# Minibinder mutations against a carboxypeptidase regulatory-like domain

The target was a carboxypeptidase regulatory-like domain-containing protein from an Acidobacteriota bacterium.

Target sequence: MWNRRRLLACLLLGSSSLWAKKKKKKAAKDENLGLLTGTVFQSSGFSLPGAKVTATAEDDPKVKFETISDGRGEFSFRAPAGAEPGSARRYKVRAEAKGFQPGEKSADVYLAQRTNMNLLLSPEKAQ

Starting minibinder sequence: QQTEKNEEAKRMALELQRNMGSPAFESLYKRYKKEVDKGNFDDDTRIIIRNHKKRYEERKAELQQ

In silico complex, binder last:
């Protein structure tokens, strides 16, 4: 019942090492990534286009991504996930826009899964 | 899961935004406010939904001048 059925897959892959190298690069990239998505909202409740959004891994500040919210206030990152299947990697997500205080929330990114979050920016420090 | 709640909150907010100039806004807001008041939504969602109503009333007043 164990492991006897795996032998048939190996025979088809022996011919082209160049193709295997290209596919390995693609596969390694996909194995480690999740999708971190979200929307920036302004205090009126409307979505906020043009906000600078930065995602920084809490366990390694060198793992950092930056984008700009689109015309619908939406953003996305393809970001390294947790090291083990089913585990999360936690990101601190910060949004900045002119006229608003920075907003910040944490999000957990899982391998090959989509994480969605919403950020609400408060008006600039008024006095 | 939290992602599903966050996506639901986004859909509610964007639907209210899209209907800001329509009488349909009022029935949508009433429904969404009930869901948010009952639910496991975060404080930001409550603020977002509430502030759409404030903006709707302001816009309606501006159009009636």
């Amino acid at each position: 019942m164990w492991n006897r059925r795996r032998l048939l897959a190996c025979l088809l892959l022996g011919s082209s090492s160049l193709w295997a190298k290209k596919k390995k690069k693609k596969a390694a990239k996909d194995e480690n990534l999740g999708l971190l998505t979200g929307t920036v909202f302004q205090s009126s409740g409307f979505s906020l286009p043009g906000a600078k959004v930065t995602a920084t891994a809490e366990d390694d500040p060198k793992v950092k991504f930056e984008t700009i919210s689109d015309g619908r206030g939406e953003f996305s990152f393809r970001a390294p996930a947790g090291a083990e299947p089913g585990s999360a990697r936690r990101y601190k997500v910060r949004a900045e826009a002119k006229g608003f205080q920075p907003g910040e929330k944490s999000a957990d990114v899982y391998l090959a899964q989509r994480t969605n979050m919403n950020l609400l920016l408060s008006p600039e420090k008024a006095q | 899961q939290q992602t599903e709640k966050n996506e639901e909150a986004k859909r509610m907010a964007l639907e209210l935004q899209r209907n800001m100039g329509s009488p349909a806004f009022e029935s949508l807001y009433k429904r969404y406010k009930k869901e948010v008041d009952k639910g496991n939504f975060d404080d930001d969602t409550r603020i977002i939904i509430r502030n759409h109503k404030k903006r709707y009333e302001e816009r309606k007043a501006e159009l009636q001048q």

All structures and outcomes described here were computed, and no affinity was measured.

## Design 1: D42->H

D42->H was predicted to destabilize the complex relative to the starting design. D42, in a binder loop, had formed a salt bridge with target K105. Histidine still packed against and hydrogen-bonded to that lysine, and binder E7 gained a hydrogen bond to target N116. These contacts apparently did not make up for the missing negative charge.

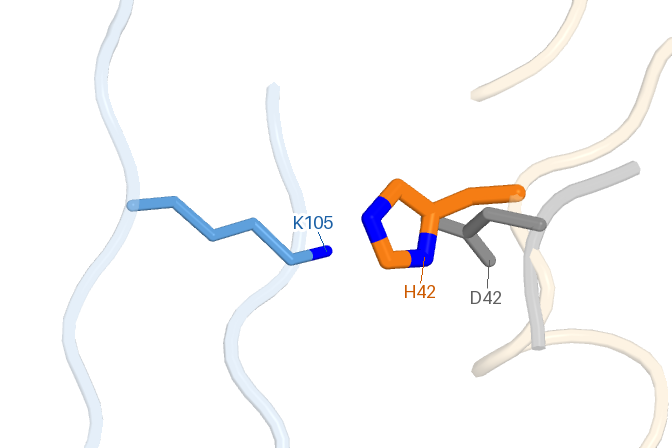
D42->H beside target K105, with the old side chain in gray, the new one in orange and target residues in blue, as in all close-ups. Each close-up shows one of several predicted models, with close polar atoms joined by dashes; some don't hold up in repeat predictions, and the text doesn't count them.

## Design 2: K10->P

K10->P gave a predicted loss against the starting design. In binder helix 1, K10 had lain against target T39 and F41 and paired with target E74. The proline variant could not be placed reliably on the target. Proline lacks a backbone amide hydrogen and may have distorted the helix.

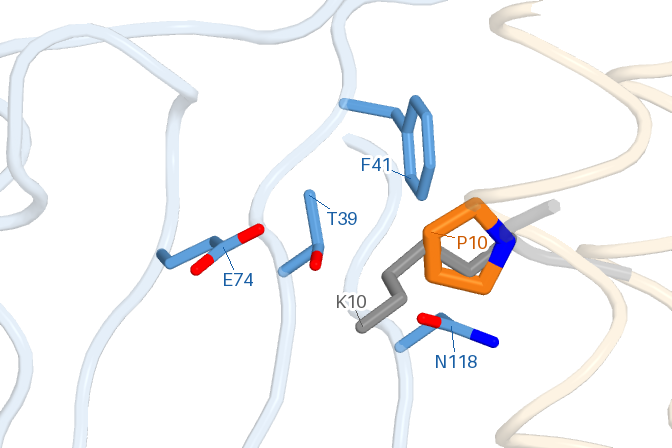
K10->P with target T39, F41, E74 and N118.

## Design 3: I48->Q/H52->N

Together, I48->Q/H52->N were predicted to destabilize the complex greatly. Both positions lay in binder helix 3. I48 had packed against target F41, G45 and L120, while H52 had touched target G45 and F46 and hydrogen-bonded to the G45 backbone. The variant's binding geometry was uncertain. Polar amides may have suited this largely nonpolar surface poorly, but the effects of the mutations could not be separated.

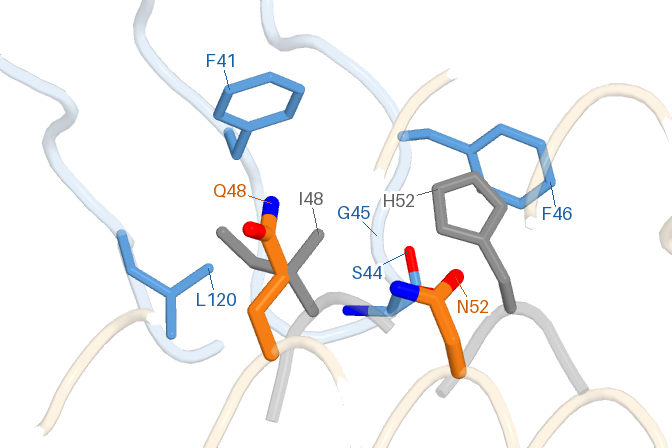
I48->Q/H52->N with target F41, S44, G45, F46 and L120.

## Design 4: I48->T

I48->T produced a large predicted loss, and no dependable model of the complex emerged. Threonine kept isoleucine's branched shape but was shorter and carried a hydroxyl. It probably covered less of the greasy patch formed by target F41, G45 and L120.

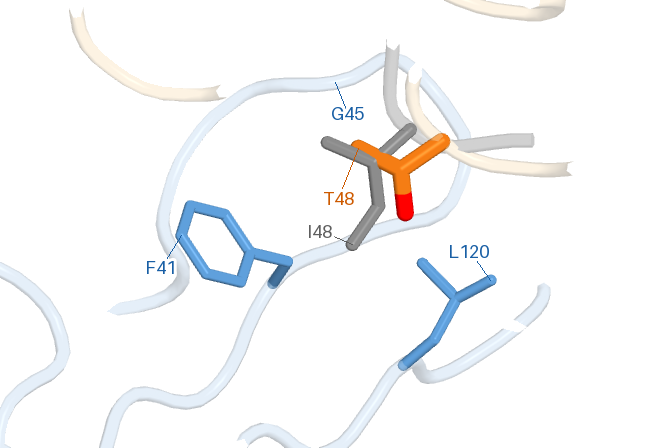
I48->T with target F41, G45 and L120.

## Design 5: Q17->L

Q17->L left predicted stability essentially unchanged, and the starting sequence remained the best design so far. Q17, in binder helix 1, had rested on target F46 and hydrogen-bonded to the backbone of target S47. Leucine kept only the F46 contact. Elsewhere, binder K10 gained a hydrogen bond to target T39, while binder I48 and H52 stopped packing against target G45 and F46, respectively. The S47 bond thus seemed dispensable, or its removal was offset.

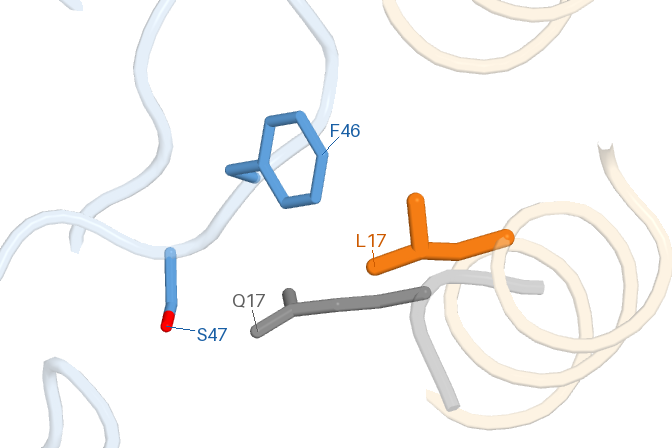
Q17->L with target F46 and S47.

## Design 6: K10->F

K10->F was predicted to destabilize the complex severely. The lysine's salt bridge to target E74 was no longer possible, and the model did not settle on a binding arrangement. A rigid ring may have fitted poorly where a slender, flexible chain had crossed target T39 and F41.

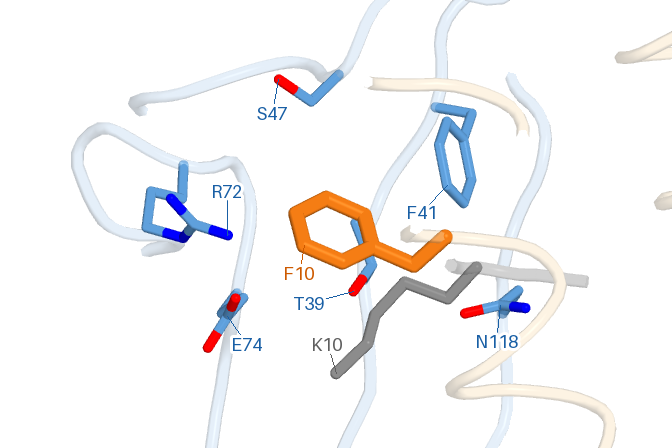
K10->F with target T39, F41, S47, R72, E74 and N118.

## Design 7: Q17->W

The outcome of Q17->W was a predicted loss. Tryptophan packed on target F46 without the glutamine's hydrogen bond to the S47 backbone, and binder I48 and H52 again lost their packing on target G45 and F46. Leucine had shed the same contacts without penalty, so they did not explain the result. The bulkier indole may have been harder to accommodate.

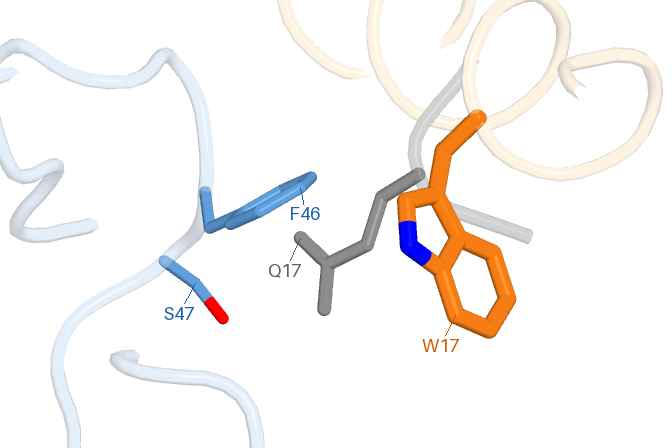
Q17->W with target F46 and S47.

## Design 8: K10->Q

K10->Q was predicted to destabilize the complex. Glutamine preserved the packing on target T39 and F41, added packing on N118, and hydrogen-bonded to target T39, N116, N118 and the M117 backbone. It gave up the salt bridge to target E74. The richer network brought no benefit, perhaps because burying polar groups costs them their bonds to water.

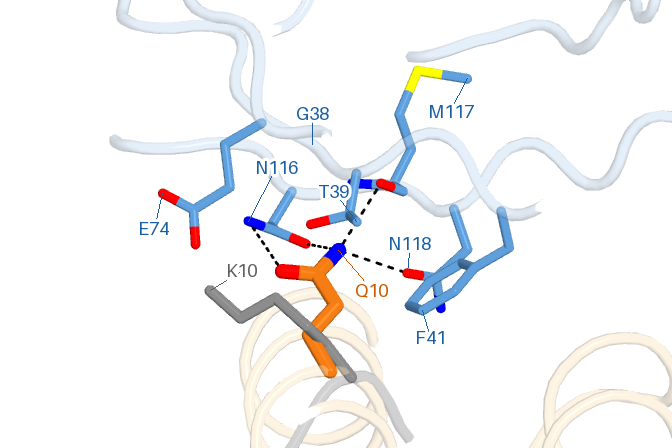
K10->Q with target T39, F41, E74, N116, M117 and N118.

## Design 9: K10->L

A large predicted loss followed K10->L. Leucine might have covered target F41 as the lysine's aliphatic stem had done, but its position on the target was unresolved. Like phenylalanine, it would have put nonpolar bulk near target T39 and E74 without offering either a polar partner.

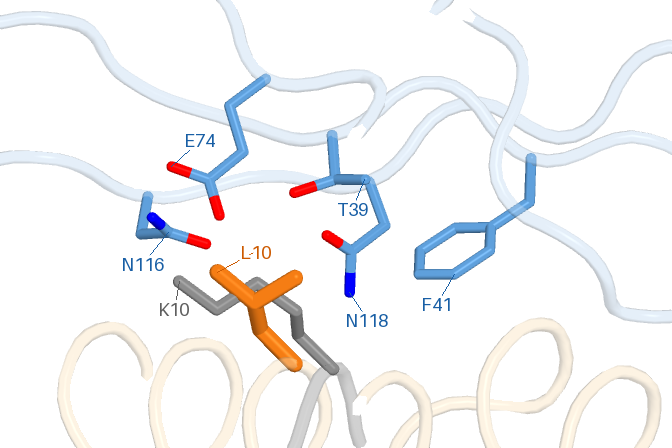
K10->L with target T39, F41, E74, N116 and N118.

## Design 10: I48->Y

I48->Y was predicted to destabilize the complex markedly and yielded no trustworthy bound structure. Tyrosine offered ample hydrophobic surface, but its long, flat ring may have exceeded the space that isoleucine had filled among target F41, G45 and L120. Shape appeared to matter here as well as hydrophobicity.

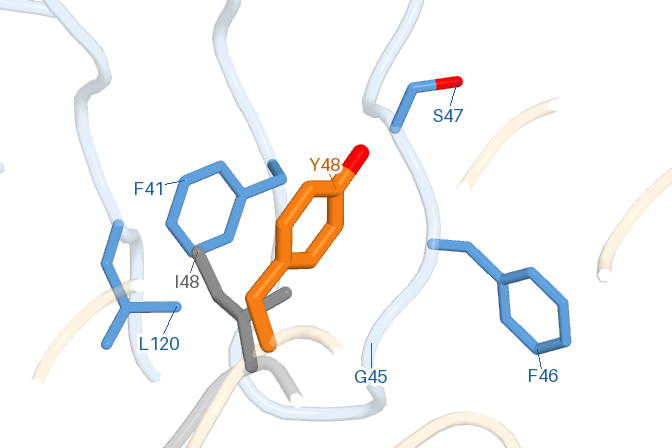
I48->Y with target F41, G45, F46, S47 and L120.

## Design 11: I48->R

With I48->R, the predicted loss was again large, and the binder's placement was in doubt. Arginine would have brought a long, charged side chain into the nonpolar site between target F41 and L120, where losing its hydration was likely to be costly.

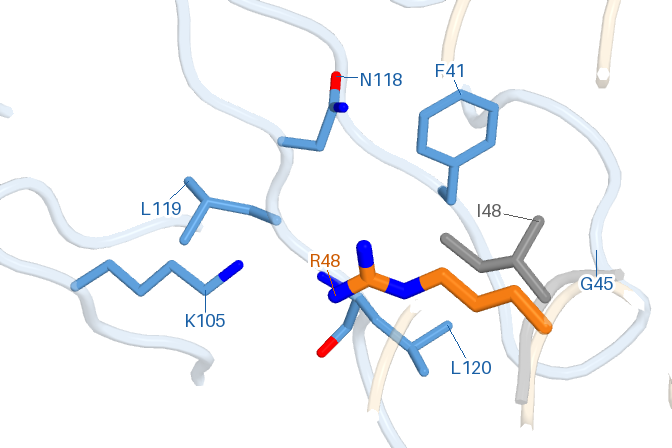
I48->R, laid onto the earlier design's pose, with target F41, G45, K105, N118 and L120.

## Design 12: K10->G

K10->G gave neither a clear predicted gain nor a loss, and was not carried forward. Glycine lost the salt bridge to target E74 and only grazed target F41 and N118. Meanwhile, binder T3 gained packing on target T115, and binder Q17 gained a hydrogen bond to the target S47 side chain.

The salt bridge was therefore not essential in the model, and its absence alone could not explain the other results at position 10. A poorly fitting side chain seemed to cost more than having none.

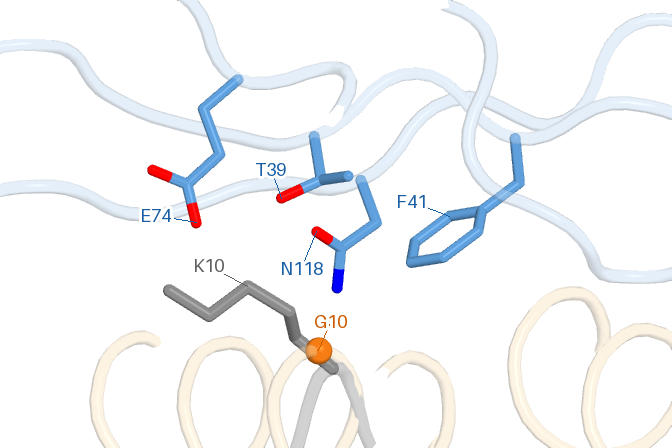
K10->G with target T39, F41, E74 and N118.

## Design 13: A24->E

A24->E was predicted to stabilize the complex substantially and replaced the starting sequence as the best design so far. Position 24, in binder helix 2, had no persistent contact with the target as either alanine or glutamate, so the contacts did not account for the gain. Glutamate might have stabilized the binder's own fold or provided long-range attraction to the positively charged target, but neither effect was established.

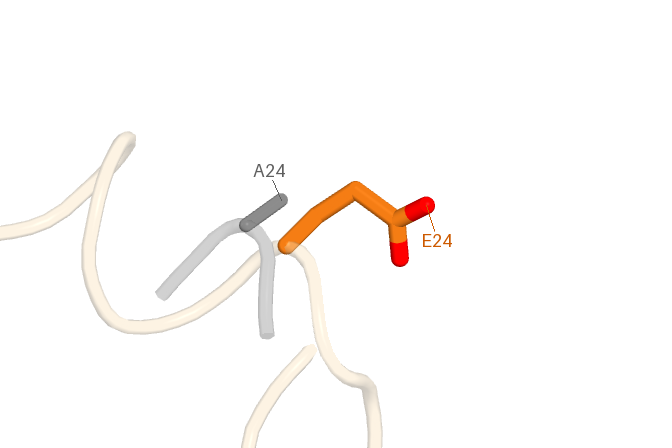
A24->E, with no target residue close enough to be drawn.

## Design 14: E7->N

Added to the A24->E design, E7->N caused a large predicted loss. E7, in binder helix 1, had formed a salt bridge with target R114 and packed against target N116. The shorter, neutral asparagine made only a hydrogen bond to R114. Both the charge and the reach of glutamate probably contributed at this site.

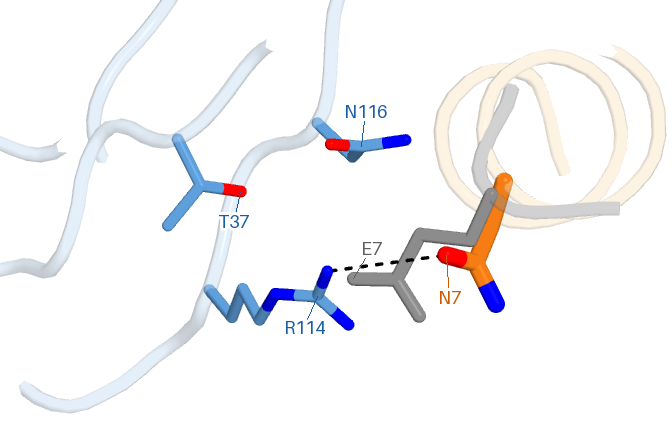
E7->N with target T37, R114 and N116.

## Design 15: N51->Q/R55->E

N51->Q/R55->E brought a predicted gain over the A24->E design, and both mutations were carried forward. In binder helix 3, N51 had hydrogen-bonded to the backbone of target S43 and packed on S44. The longer glutamine retained these contacts and also packed on S43. Position 55 lay against target F46 as either arginine or glutamate.

Closer coverage of the target loop or a more negative binder surface could have helped. Neither mutation was tested alone, so the gain belonged to the pair.

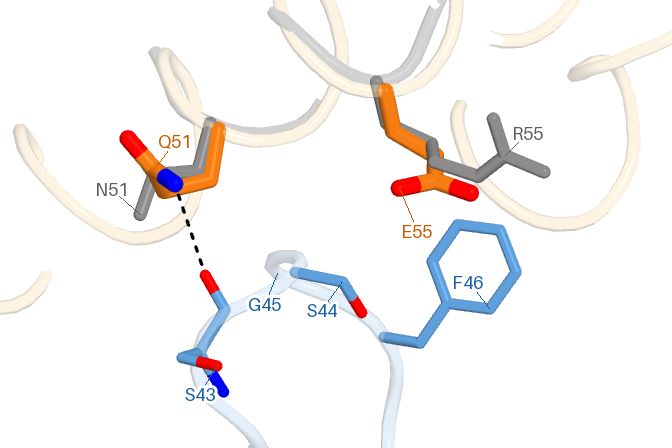
N51->Q/R55->E with target S43, S44, G45 and F46.

## Design 16: I48->T

I48->T, now made in the A24->E/N51->Q/R55->E background, was predicted to destabilize the complex sharply. As before, the variant lacked a well-defined docking position. The gains elsewhere had apparently not relieved the need for isoleucine's packing against target F41, G45 and L120.

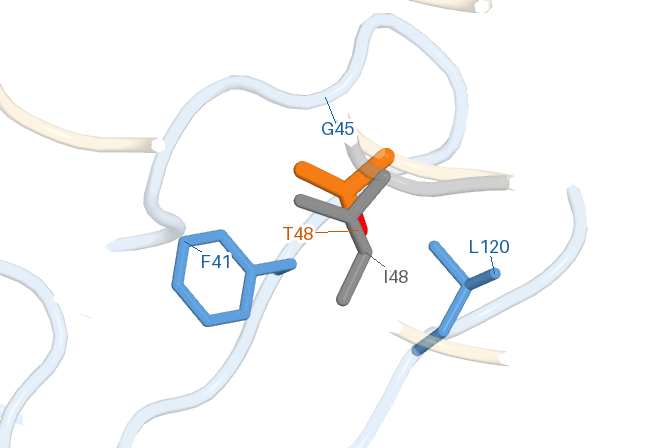
I48->T, laid onto the earlier design's pose, with target F41, G45 and L120.

## Design 17: N6->W

N6->W led to a large predicted loss against the best design so far. N6, in binder helix 1, had sat against target N116 and M117 and hydrogen-bonded to the N116 backbone, while its own backbone bonded to target N118. The tryptophan variant could not be modelled on the target with confidence. Its ring system may have prevented the helix from approaching this strand so closely.

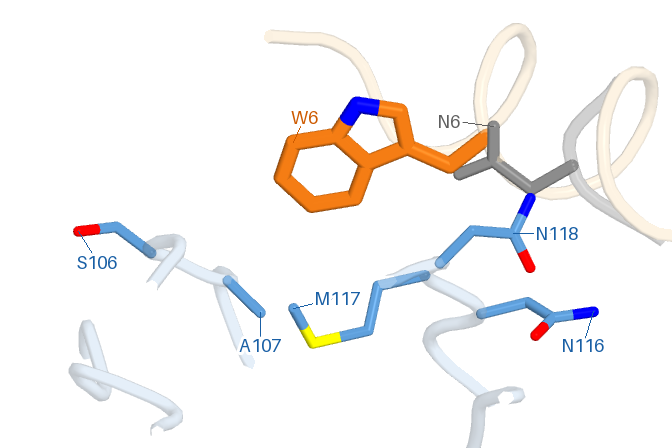
N6->W with target S106, A107, N116, M117 and N118.

## Design 18: K10->Y

K10->Y was predicted to destabilize the complex strongly. In the best design so far, K10 packed on target T39 and F41 and paired with E74, although it also lay near the like charge of target R72. Tyrosine would have removed that possible repulsion, yet no credible binding mode was found. As with phenylalanine and leucine, the bulky side chain probably fitted poorly.

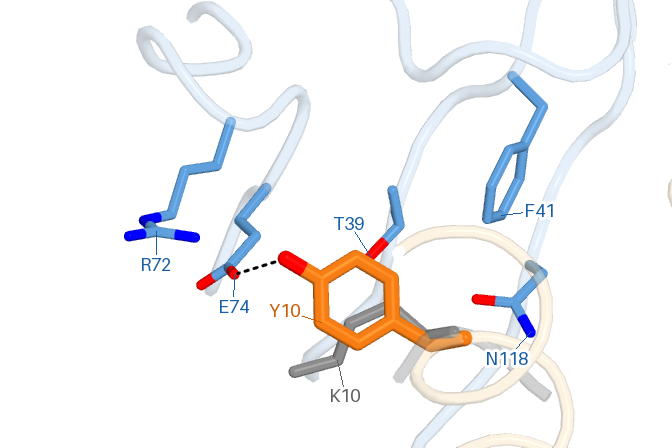
K10->Y with target T39, F41, R72, E74 and N118.

## Design 19: H52->L

H52->L gave a predicted gain over the best design so far and was retained. Histidine had hydrogen-bonded to the backbone of target G45 and packed on G45 and F46. Leucine gave up the bond but kept the packing. A nonpolar side chain probably matched the F46 ring better and was less costly to bury.

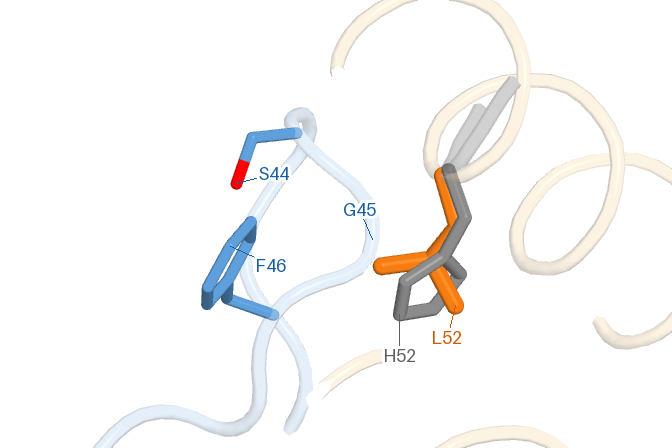
H52->L with target S44, G45 and F46.

## Final design

The best design overall carried A24->E/N51->Q/R55->E/H52->L and represented a large predicted gain over the start.

Final minibinder sequence: QQTEKNEEAKRMALELQRNMGSPEFESLYKRYKKEVDKGNFDDDTRIIIRQLKKEYEERKAELQQ

Its interface was modelled with confidence and preserved most of the original contacts. Binder Q17 bonded to both the backbone and the side chain of target S47. Binder Q51 packed on target S43 and S44 but no longer showed the hydrogen bond to S43.

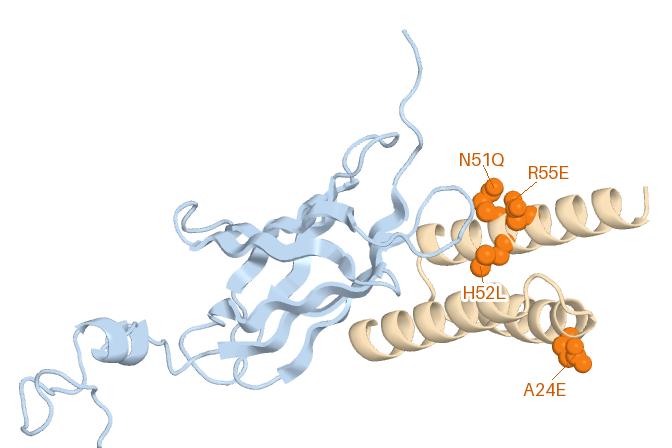
The final complex, with the target in pale blue, the binder in pale orange and the side chains that differ from the start as orange spheres.

## What the predictions favored at this target

The predictions favored compact hydrophobic side chains in binder helix 3: isoleucine at 48 against target F41, G45 and L120, and leucine at 52 against target G45 and F46. Smaller polar, aromatic and charged replacements at 48 all fared badly. Binder A13, M20 and I47 also covered this nonpolar surface but were not varied.

Around that core, the predictions favored acidic residues facing the target's basic ones, with binder E7 at R114 and binder D42 at K105, the latter joined by the untested D44. The small amide of binder N6 suited the target strand at N116 to N118 far better than tryptophan did. Position 10 accepted lysine or glycine, whereas proline, glutamine and especially leucine or an aromatic ring were disfavored. Position 17 accepted glutamine or leucine beside target F46, but did less well with tryptophan.

Glutamate at binder position 24 was favored despite making no lasting target contact, and binder Q51 and E55 were favored as a pair. Overall, the predictions favored close nonpolar packing and complementary charge, and argued against bulky rings at positions 6, 10, 17 and 48.